How does a small protein hold on to a surface where charged and oily groups lie side by side? That was the problem posed by this site on a TFIIEalpha/SarR/Rpc3 HTH domain-containing protein. Its helices and strands presented lysines and arginines among tyrosines, aliphatic residues and a few acids, and covering such polar groups means compensating them for the water they lose.

The target sequence, possibly a single domain of the protein, was: MKKLFVKALINVFGMDKEDAVAVARTVENVFDGKEEVEDMSIDKHVRSLFYELHRERLLKLRREEYKKKGKYIRKYYWSFNYEAIREEAYREHKEDEYRIYHRLPESAWLVHSYTT

The starting design, a 94-residue minibinder, was: SIIEPPYERLKARMRDILRRVIAGESISDDEKEMVVINLGEEIIEMPDDEARATVRRNLREFGLSDAEADRFMAKIDAQGAITPQALFQVVDSL

This is the structural model for those sequences.
């Protein structure tokens, strides 16, 4: 699974292997073998990385709401999106350029309107 | 490692979201969750005075001016105690 995640990072972000291994190690150390990690336990700098991964669908974010002593509490949990990781790890080379294009925010949105 | 550029981008995104909240503009559901996560989780069990100082410090870290932080804090003060629920109510009521 680590090798698939590294491959997905290379394919999605265009990073070199050494950086992808470093990112994968950082993320996997946070999970520490668990299926989910509570967002409150994550350092804010690592959380920013998790948002980047979530934006590309490599991580999932789940919300839990409950009532404690008359207060509504919201908790957030991160998990791997194994299906998306597998898909991106096995994606062929020509898709890398197309994939990078689709990661762009509103400018990519405007370019897509050209193609309709 | 390589987390420095993601953190700078997160700060910029939070600054933009918070400025739109101050202006009274509606924000997306994902953006509302970002506000609750990045301002609210840290304060869940804090006493009110500590929670206020923490939220204000984070607003400044995201790059809001003192005047902008004052305006955001005023919206929260209208909700009563400073809690994650109060933060969500501010952004959800836009």
């Amino acid at each position: 699974m680590k090798k698939l995640f590294v491959k997905a990072l290379i394919n999605v972000f265009g990073m070199d292997k050494e950086d992808a291994v470093a990112v994968a190690r950082t993320v996997e150390n946070v999970f520490d073998g668990k299926e989910e990690v509570e967002d409150m336990s994550i350092d804010k700098h690592v959380r920013s990385l998790f948002y980047e991964l979530h934006r590309e669908r490599l991580l999932k974010l789940r919300r839990e709401e409950y009532k404690k002593k008359g207060k509504y509490i919201r908790k957030y949990y991160w998990s791997f999106n194994y299906e998306a990781i597998r898909e991106e790890a096995y994606r062929e080379h020509k898709e890398d350029e197309y994939r990078i294009y689709h990661r762009l925010p509103e400018s990519a949105w405007l370019v897509h309107s050209y193609t309709t | 490692s390589i987390i420095e550029p993601p953190y700078e981008r997160l700060k910029a995104r939070m600054r933009d979201i918070l400025r739109r909240v101050i202006a009274g503009e509606s924000i997306s559901d994902d953006e509302k969750e970002m506000v609750v996560i990045n301002l609210g989780e840290e304060i869940i069990e804090m006493p009110d005075d500590e929670a206020r100082a923490t939220v204000r410090r984070n607003l400044r870290e995201f790059g809001l001016s003192d005047a902008e932080a004052d305006r955001f804090m005023a919206k929260i003060d209208a909700q009563g105690a400073i809690t994650p629920q109060a933060l969500f109510q501010v952004v959800d009521s836009l």

Every structure and outcome here reflects how a prediction saw the interface, and none was measured at the bench.

At the start, the binder's helix 1 lay against the target's helical face, around His45, Ser48 and Glu52. Helix 2 reached target Met40, Arg47, Tyr51 and Tyr76, while helix 5 met target Tyr72 and Arg74 on a strand. Each variant made one edit to the baseline, meaning the best design up to that point.

## Variant 1: Phenylalanine 88 to tyrosine

Phe88, in the binder's helix 5, rested against target Arg74. Changing it to tyrosine was predicted to be neutral, and the baseline stayed. The new ring touched the same arginine, and its added hydroxyl apparently found nothing useful to do in this pose.

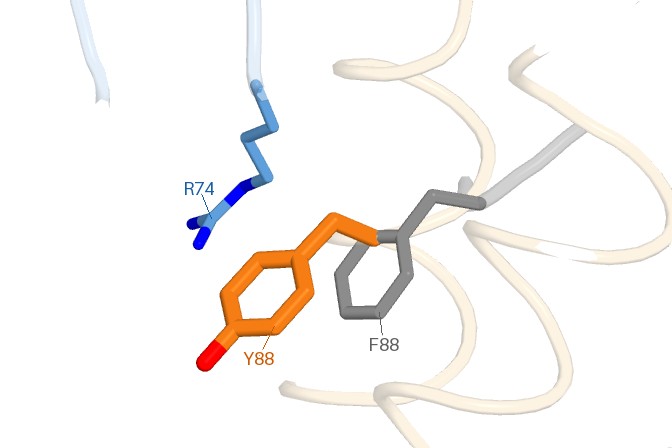
Phenylalanine 88 to tyrosine beside target Arg74, with the old side chain in gray, the new one in orange and the target in blue. The close-ups each come from a single predicted structure, whose polar contacts are dashed; the text counts only contacts that most of the models share.

## Variant 2: Glutamate 33 to lysine

In helix 2, binder Glu33 formed a salt bridge with target Arg63 and leaned on target Tyr76. Lysine in its place was strongly disfavored by the calculation, which no longer placed the binder reliably. The likely cause was the charge reversal, which would turn attraction to the arginine into repulsion.

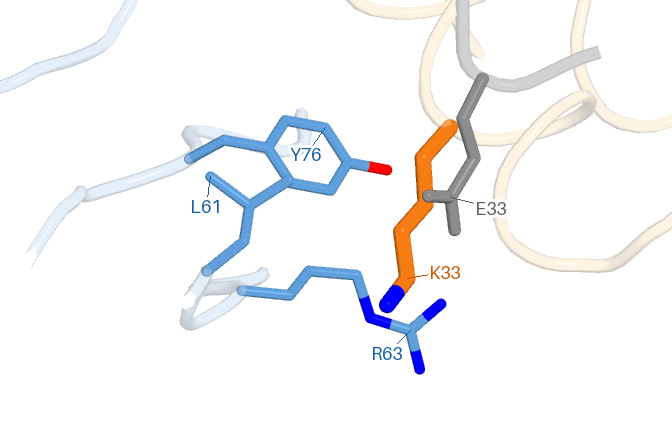
Glutamate 33 to lysine, with target Leu61, Arg63 and Tyr76.

## Variant 3: Glutamate 41 to glycine

Binder Glu41, also in helix 2, had mixed surroundings: it paired with target Arg47 and touched Met40, but also lay against the like-charged Asp39. The edit to glycine was predicted to be severely deleterious, and no dependable pose emerged. Any relief from repulsion was probably outweighed by losing the salt bridge and packing, and glycine also tends to loosen helices.

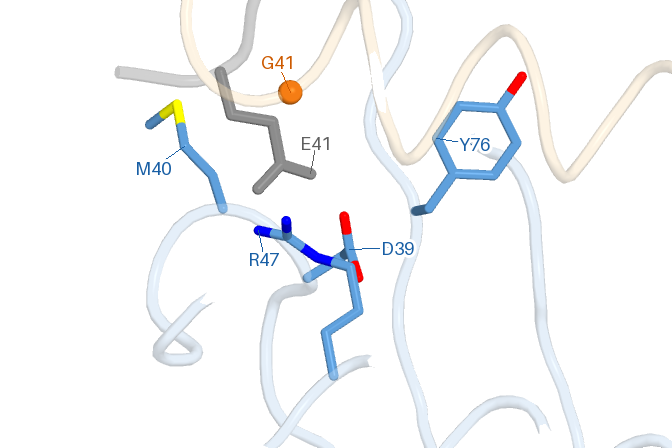
Glutamate 41 to glycine among target Asp39, Met40, Arg47 and Tyr76.

## Variant 4: Proline 6 to asparagine

Binder Pro6, early in helix 1, sat against target Ser48 and Glu52. Asparagine here was disfavored by the calculation. The resulting pose was too uncertain to read, but a flexible, polar amide may have been a poor substitute for a compact nonpolar ring.

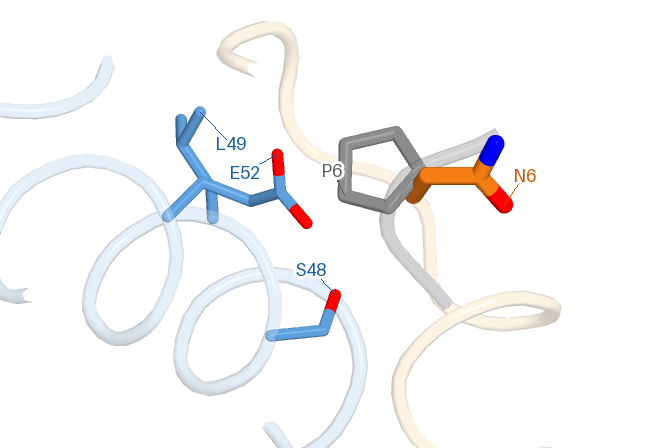
Proline 6 to asparagine, overlaid on the earlier design's pose, near target Ser48, Leu49 and Glu52.

## Variant 5: Glutamate 33 to aspartate

This edit shortened binder Glu33, the partner of target Arg63 and Tyr76, by one methylene while keeping its charge. It was strongly favored by the calculation, and the variant became the baseline.

Asp33 retained the salt bridge and the packing, and added a hydrogen bond to target Tyr76. Nearby, binder Ile37 gained contact with target Arg47. The shorter acid plausibly held its carboxylate at a better distance from the tyrosine, with less flexibility to give up on binding.

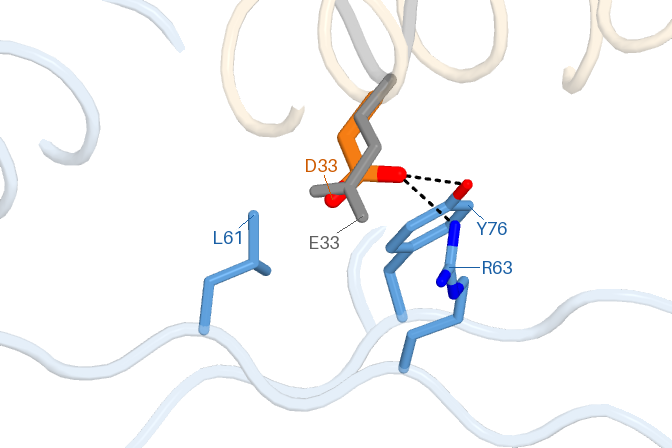
Glutamate 33 to aspartate, with target Leu61, Arg63 and Tyr76.

## Variant 6: Isoleucine 37 to asparagine

Binder Ile37, in the middle of helix 2, now nestled against target Arg47 and Tyr76. Asparagine was predicted to be highly deleterious, leaving no trustworthy arrangement of the two chains. Since the residues are broadly similar in size, polarity was a likely culprit: an amide is costly to bury without hydrogen-bond partners.

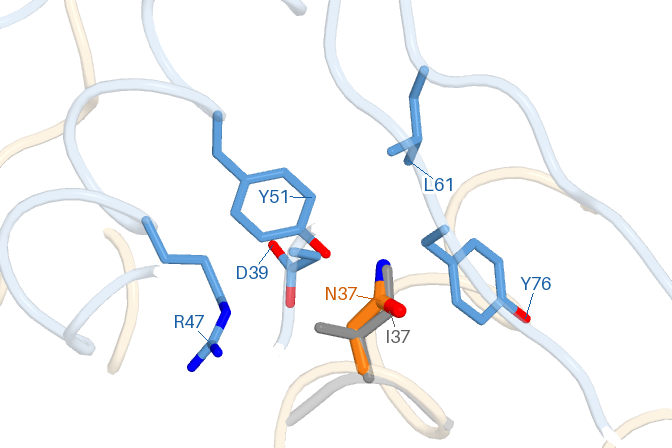
Isoleucine 37 to asparagine, overlaid on the earlier pose, among target Asp39, Arg47, Tyr51, Leu61 and Tyr76.

## Variant 7: Isoleucine 82 to glutamate

Ile82, in the binder loop before helix 5, had no consistent contact with the target. Glutamate there was predicted to be beneficial, and it joined Asp33 in the baseline.

Glu82 formed a salt bridge with target Lys71, probably exploiting a positive charge that had gone unused. Elsewhere, binder Asp92 paired with target Arg74, binder Phe88 reached target Tyr72, and binder Ile44 moved from target Met40 to Ile73. Binder Asp33 lost its bridge to target Arg63, so the gain may have reflected the balance of this wider adjustment.

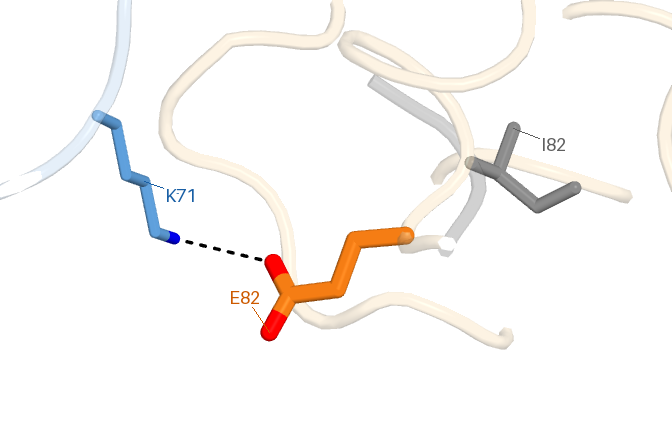
Isoleucine 82 to glutamate beside target Lys71, with the old binder overlaid on the new pose.

## Variant 8: Glutamate 41 to glutamine

Glutamine kept the shape of binder Glu41 but removed its charge from among target Asp39, Met40 and Arg47. The calculation disfavored the edit.

Gln41 touched target Met40 and Tyr76 and hydrogen-bonded to the backbone of Arg74, but the Arg47 salt bridge was gone. Helix 1 gained some packing, while binder Ile44 left target Ile73. Together with the glycine result, this suggested that pairing with the arginine was worth the nearby like charge.

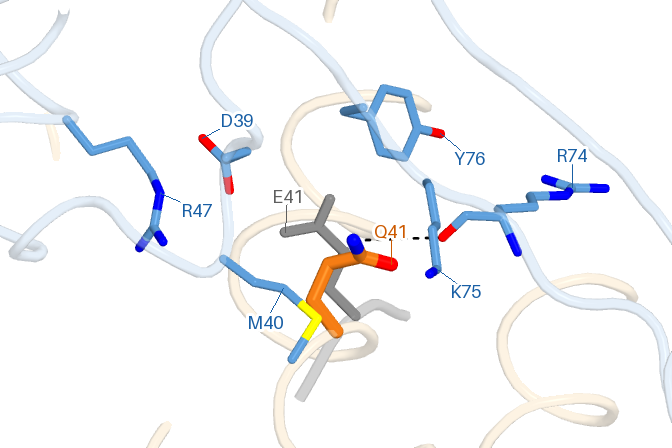
Glutamate 41 to glutamine, with target residues including Asp39, Met40, Arg47, Arg74 and Tyr76.

## Variant 9: Isoleucine 37 to phenylalanine

Here a larger, aromatic side chain replaced binder Ile37 against target Arg47 and Tyr76. The variant was heavily disfavored by the calculation, and its placement was unreliable. Hydrophobicity alone seemed insufficient, perhaps because a broad, flat ring fitted poorly where a branched chain had been.

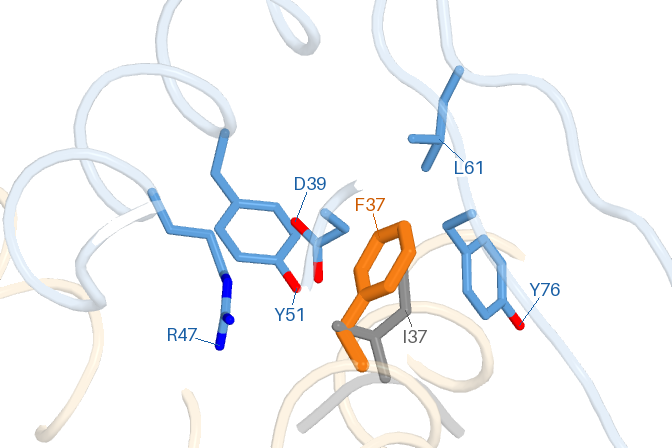
Isoleucine 37 to phenylalanine among target Asp39, Arg47, Tyr51, Leu61 and Tyr76.

## Variant 10: Phenylalanine 88 to tyrosine

This edit recurred on a baseline carrying Asp33 and Glu82, in which binder Phe88 touched target Tyr72 and Arg74. It was predicted to be beneficial and was carried forward.

The pose shifted, with Tyr88 lying against target Ile73 and Arg74 and hydrogen-bonding to the backbone of Arg74. Binder Arg9 lost some packing with target Glu52. The same edit had been neutral in variant 1, so the intervening edits had presumably brought a backbone partner within the hydroxyl's reach.

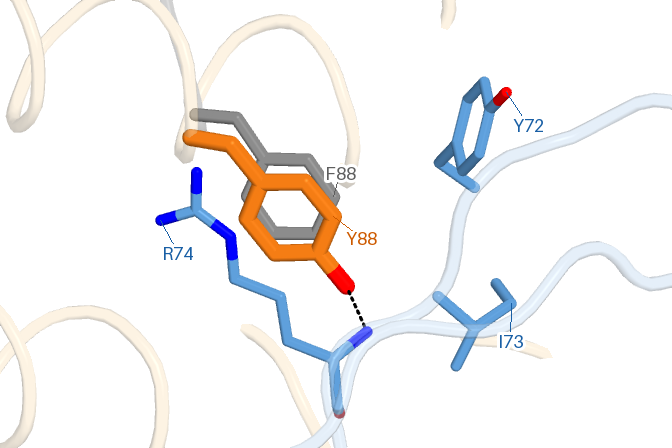
Phenylalanine 88 to tyrosine alongside target Tyr72, Ile73 and Arg74.

## Variant 11: Glutamate 82 to asparagine

Binder Glu82 both touched target Lys71 and paired with its charge. The edit to asparagine was predicted to be neutral, so glutamate stayed. Asn82 still touched the lysine, and binder Gln85 gained packing with target Tyr72. The salt bridge thus looked dispensable on this baseline, a reason for caution in crediting variant 7 to charge alone.

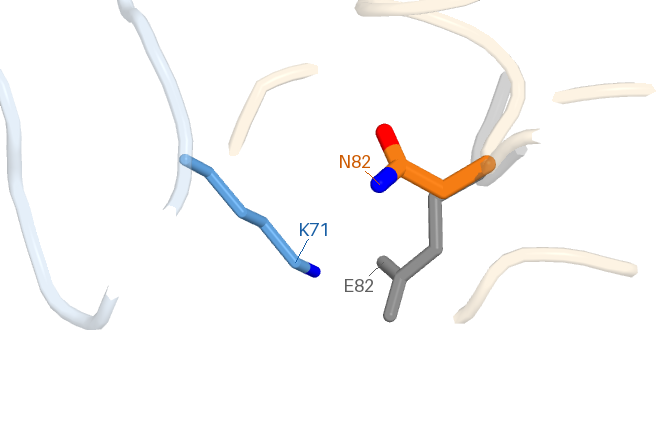
Glutamate 82 to asparagine beside target Lys71.

## Variant 12: Proline 84 to leucine

Binder Pro84, in helix 5, made no lasting contact with the target. The calculation was indifferent to leucine here, and the edit was not kept. Leu84 only grazed target Tyr72 and Ile73. Packing gained by binder Ile44 and Gln85 may have been offset by losses along helix 1.

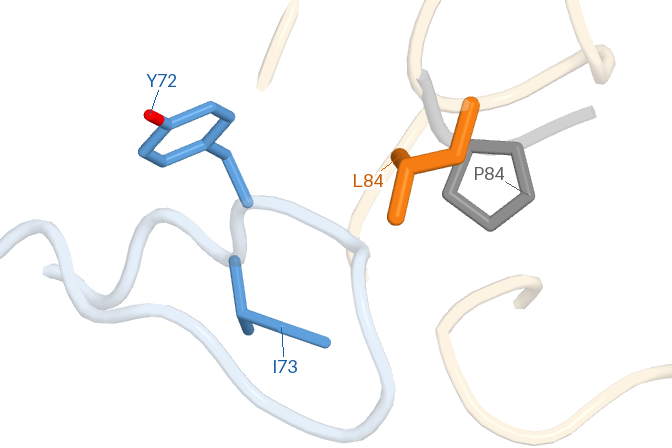
Proline 84 to leucine near target Tyr72 and Ile73.

## Variant 13: Isoleucine 37 to phenylalanine

With Tyr88 in the baseline, binder Ile37 contacted target Leu61 as well as Arg47 and Tyr76. Phenylalanine in this setting was predicted to be deleterious, though less severely than before.

The ring kept target Leu61 and Tyr76 but lost Arg47, and new contacts from binder Glu41 and Ile44 did not make up the difference. Isoleucine's shape appeared to suit this spot better on both baselines.

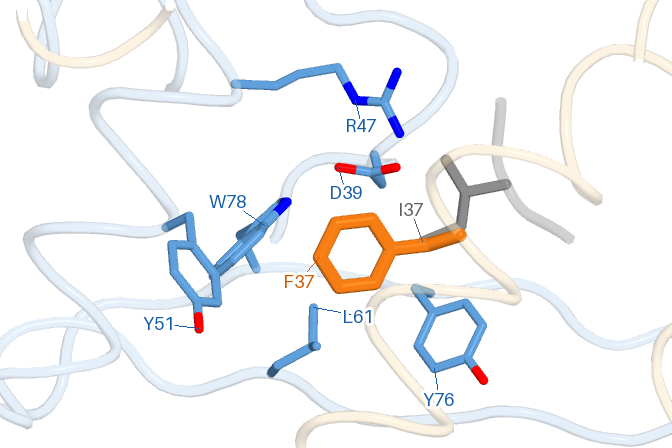
Isoleucine 37 to phenylalanine, with target residues including Arg47, Leu61, Tyr76 and Trp78.

## Variant 14: Tyrosine 7 to glutamate

Binder Tyr7, in helix 1, lay across target Lys44, His45 and Ser48, with a backbone hydrogen bond to the serine. Glutamate was predicted to be neutral and was not adopted. Glu7 touched and hydrogen-bonded to target His45, and binder Asp30 reached target His54, while binder Ile2 and Ile3 lost contacts. One set of interactions seemingly stood in for another.

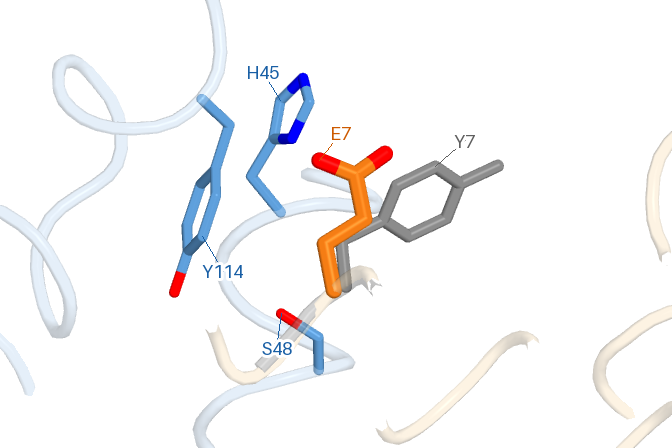
Tyrosine 7 to glutamate near target His45, Ser48 and Tyr114, with the old binder overlaid on the new pose.

## Variant 15: Lysine 75 to leucine

The binder's Lys75, in helix 4, had no regular partner on the target. Leucine left the prediction essentially unchanged, and the baseline stood. It found no partner either, as might be expected of a position away from the interface.

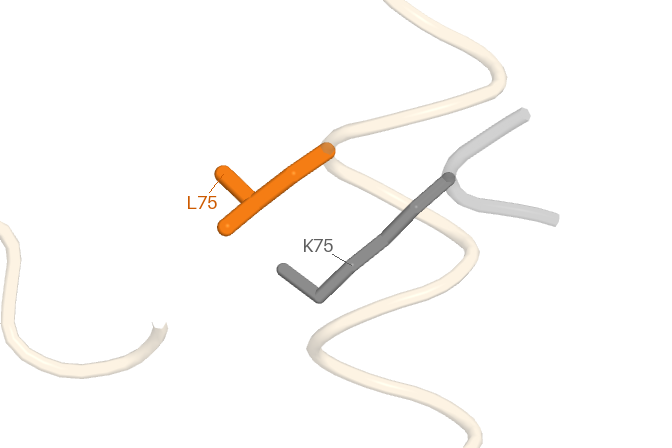
Lysine 75 to leucine on the binder, with no target residue near enough to draw.

## Variant 16: Glutamate 45 to histidine

Binder Glu45, in the loop after helix 2, formed a salt bridge with target Lys68. Histidine was neither favored nor disfavored by the calculation. It made no persistent target contact, and helix 1 shed some packing. The bridge probably contributed little, as is common when water competes for both charges.

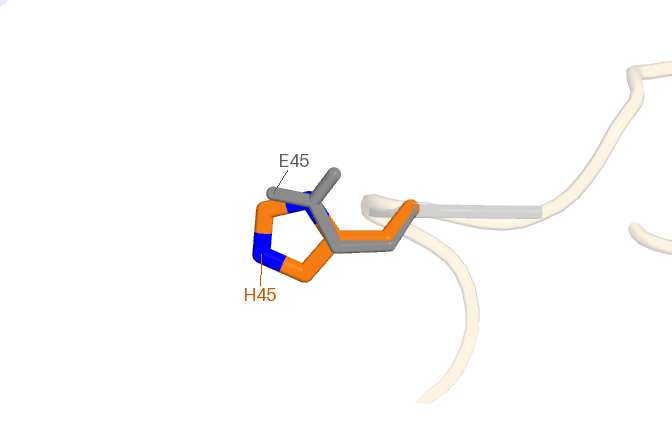
Glutamate 45 to histidine, with the old binder overlaid on the new pose and no target residue near enough to draw.

## Variant 17: Glutamate 4 to lysine

Binder Glu4, in helix 1, only brushed target His45. Reversing its charge with lysine was predicted to be neutral. Lys4 brushed the same histidine, although binder Ile2 and Pro6 lost some packing. Unlike the acid at position 33, this one had no salt bridge to the target to break, which may explain the tolerance.

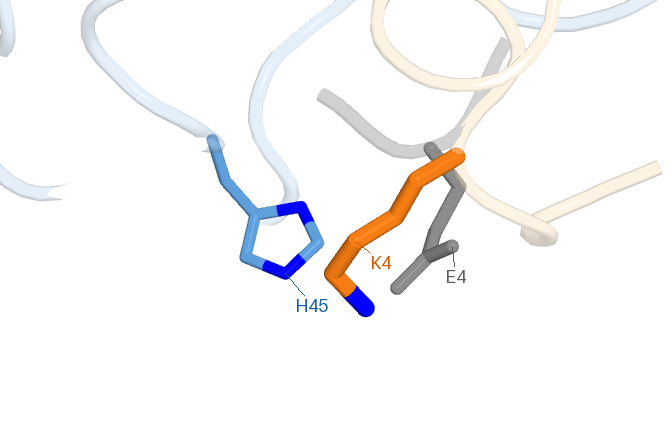
Glutamate 4 to lysine near target His45, with the old binder overlaid on the new pose.

## Variant 18: Glutamate 45 to alanine

Alanine trimmed binder Glu45, still paired with target Lys68 in the baseline, to a methyl group. The calculation showed no real preference. Ala45 had no stable contact with the target, supporting the inference that this salt bridge was optional.

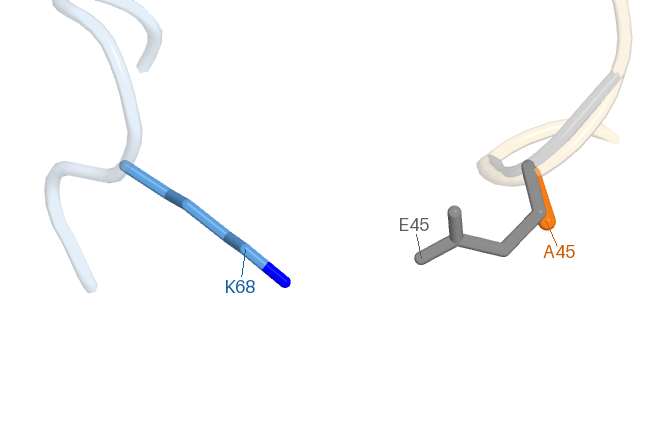
Glutamate 45 to alanine near target Lys68.

## Variant 19: Proline 6 to alanine

Alanine replaced binder Pro6 where it met target Ser48 and Glu52. The edit was predicted to be neutral, and proline stayed. Ala6 kept the serine contact, and binder Asn38 gained a hydrogen bond to target Tyr51. Set beside the asparagine result, this suggested that being small and nonpolar mattered more than having proline's ring.

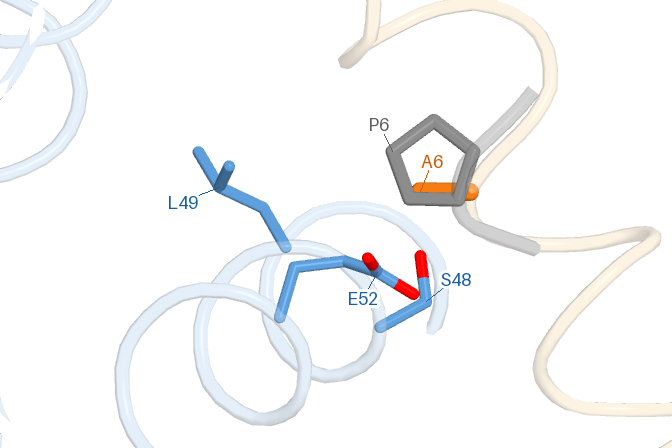
Proline 6 to alanine, with target Ser48, Leu49 and Glu52.

## The best design and what the target wanted

The best design was variant 10, which combined glutamate 33 to aspartate, isoleucine 82 to glutamate and phenylalanine 88 to tyrosine. The calculation strongly favored it over the start and modelled its interface with confidence.

Its sequence was: SIIEPPYERLKARMRDILRRVIAGESISDDEKDMVVINLGEEIIEMPDDEARATVRRNLREFGLSDAEADRFMAKIDAQGAETPQALYQVVDSL

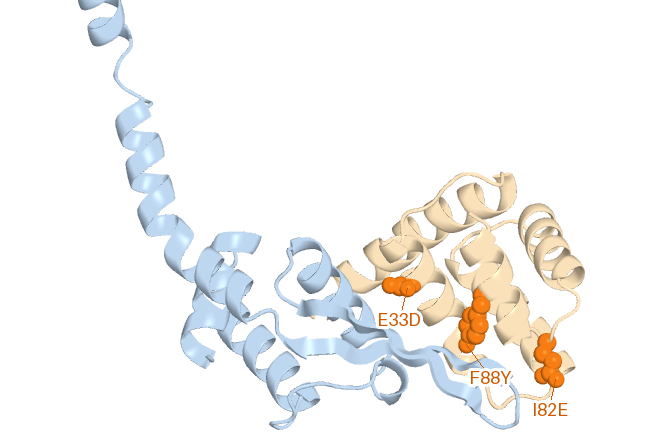
The whole final complex, with the target in pale blue, the binder in pale orange and side chains that differ from the start as orange spheres.

The predictions placed the most sensitive positions along the binder's helix 2. They favored a short acid at 33, hydrogen-bonded to target Tyr76; a branched aliphatic residue at 37, against target Arg47, Leu61 and Tyr76; and glutamate at 41, paired with target Arg47. The edits to avoid there were a positive charge at 33, an amide or bulky ring at 37, and loss of the acid at 41.

Along the target's strand, the predictions favored tyrosine at binder position 88, provided its hydroxyl could reach the backbone of target Arg74. At binder position 82 they favored a polar residue facing target Lys71, with asparagine serving about as well as glutamate.

Binder positions 4, 7, 45, 75 and 84 tolerated the edits tried, while position 6 fared better with proline or alanine than with asparagine. Overall, the predictions favored a closely fitted nonpolar side chain flanked by acids on helix 2, supported by a tyrosine reaching the target's strand backbone.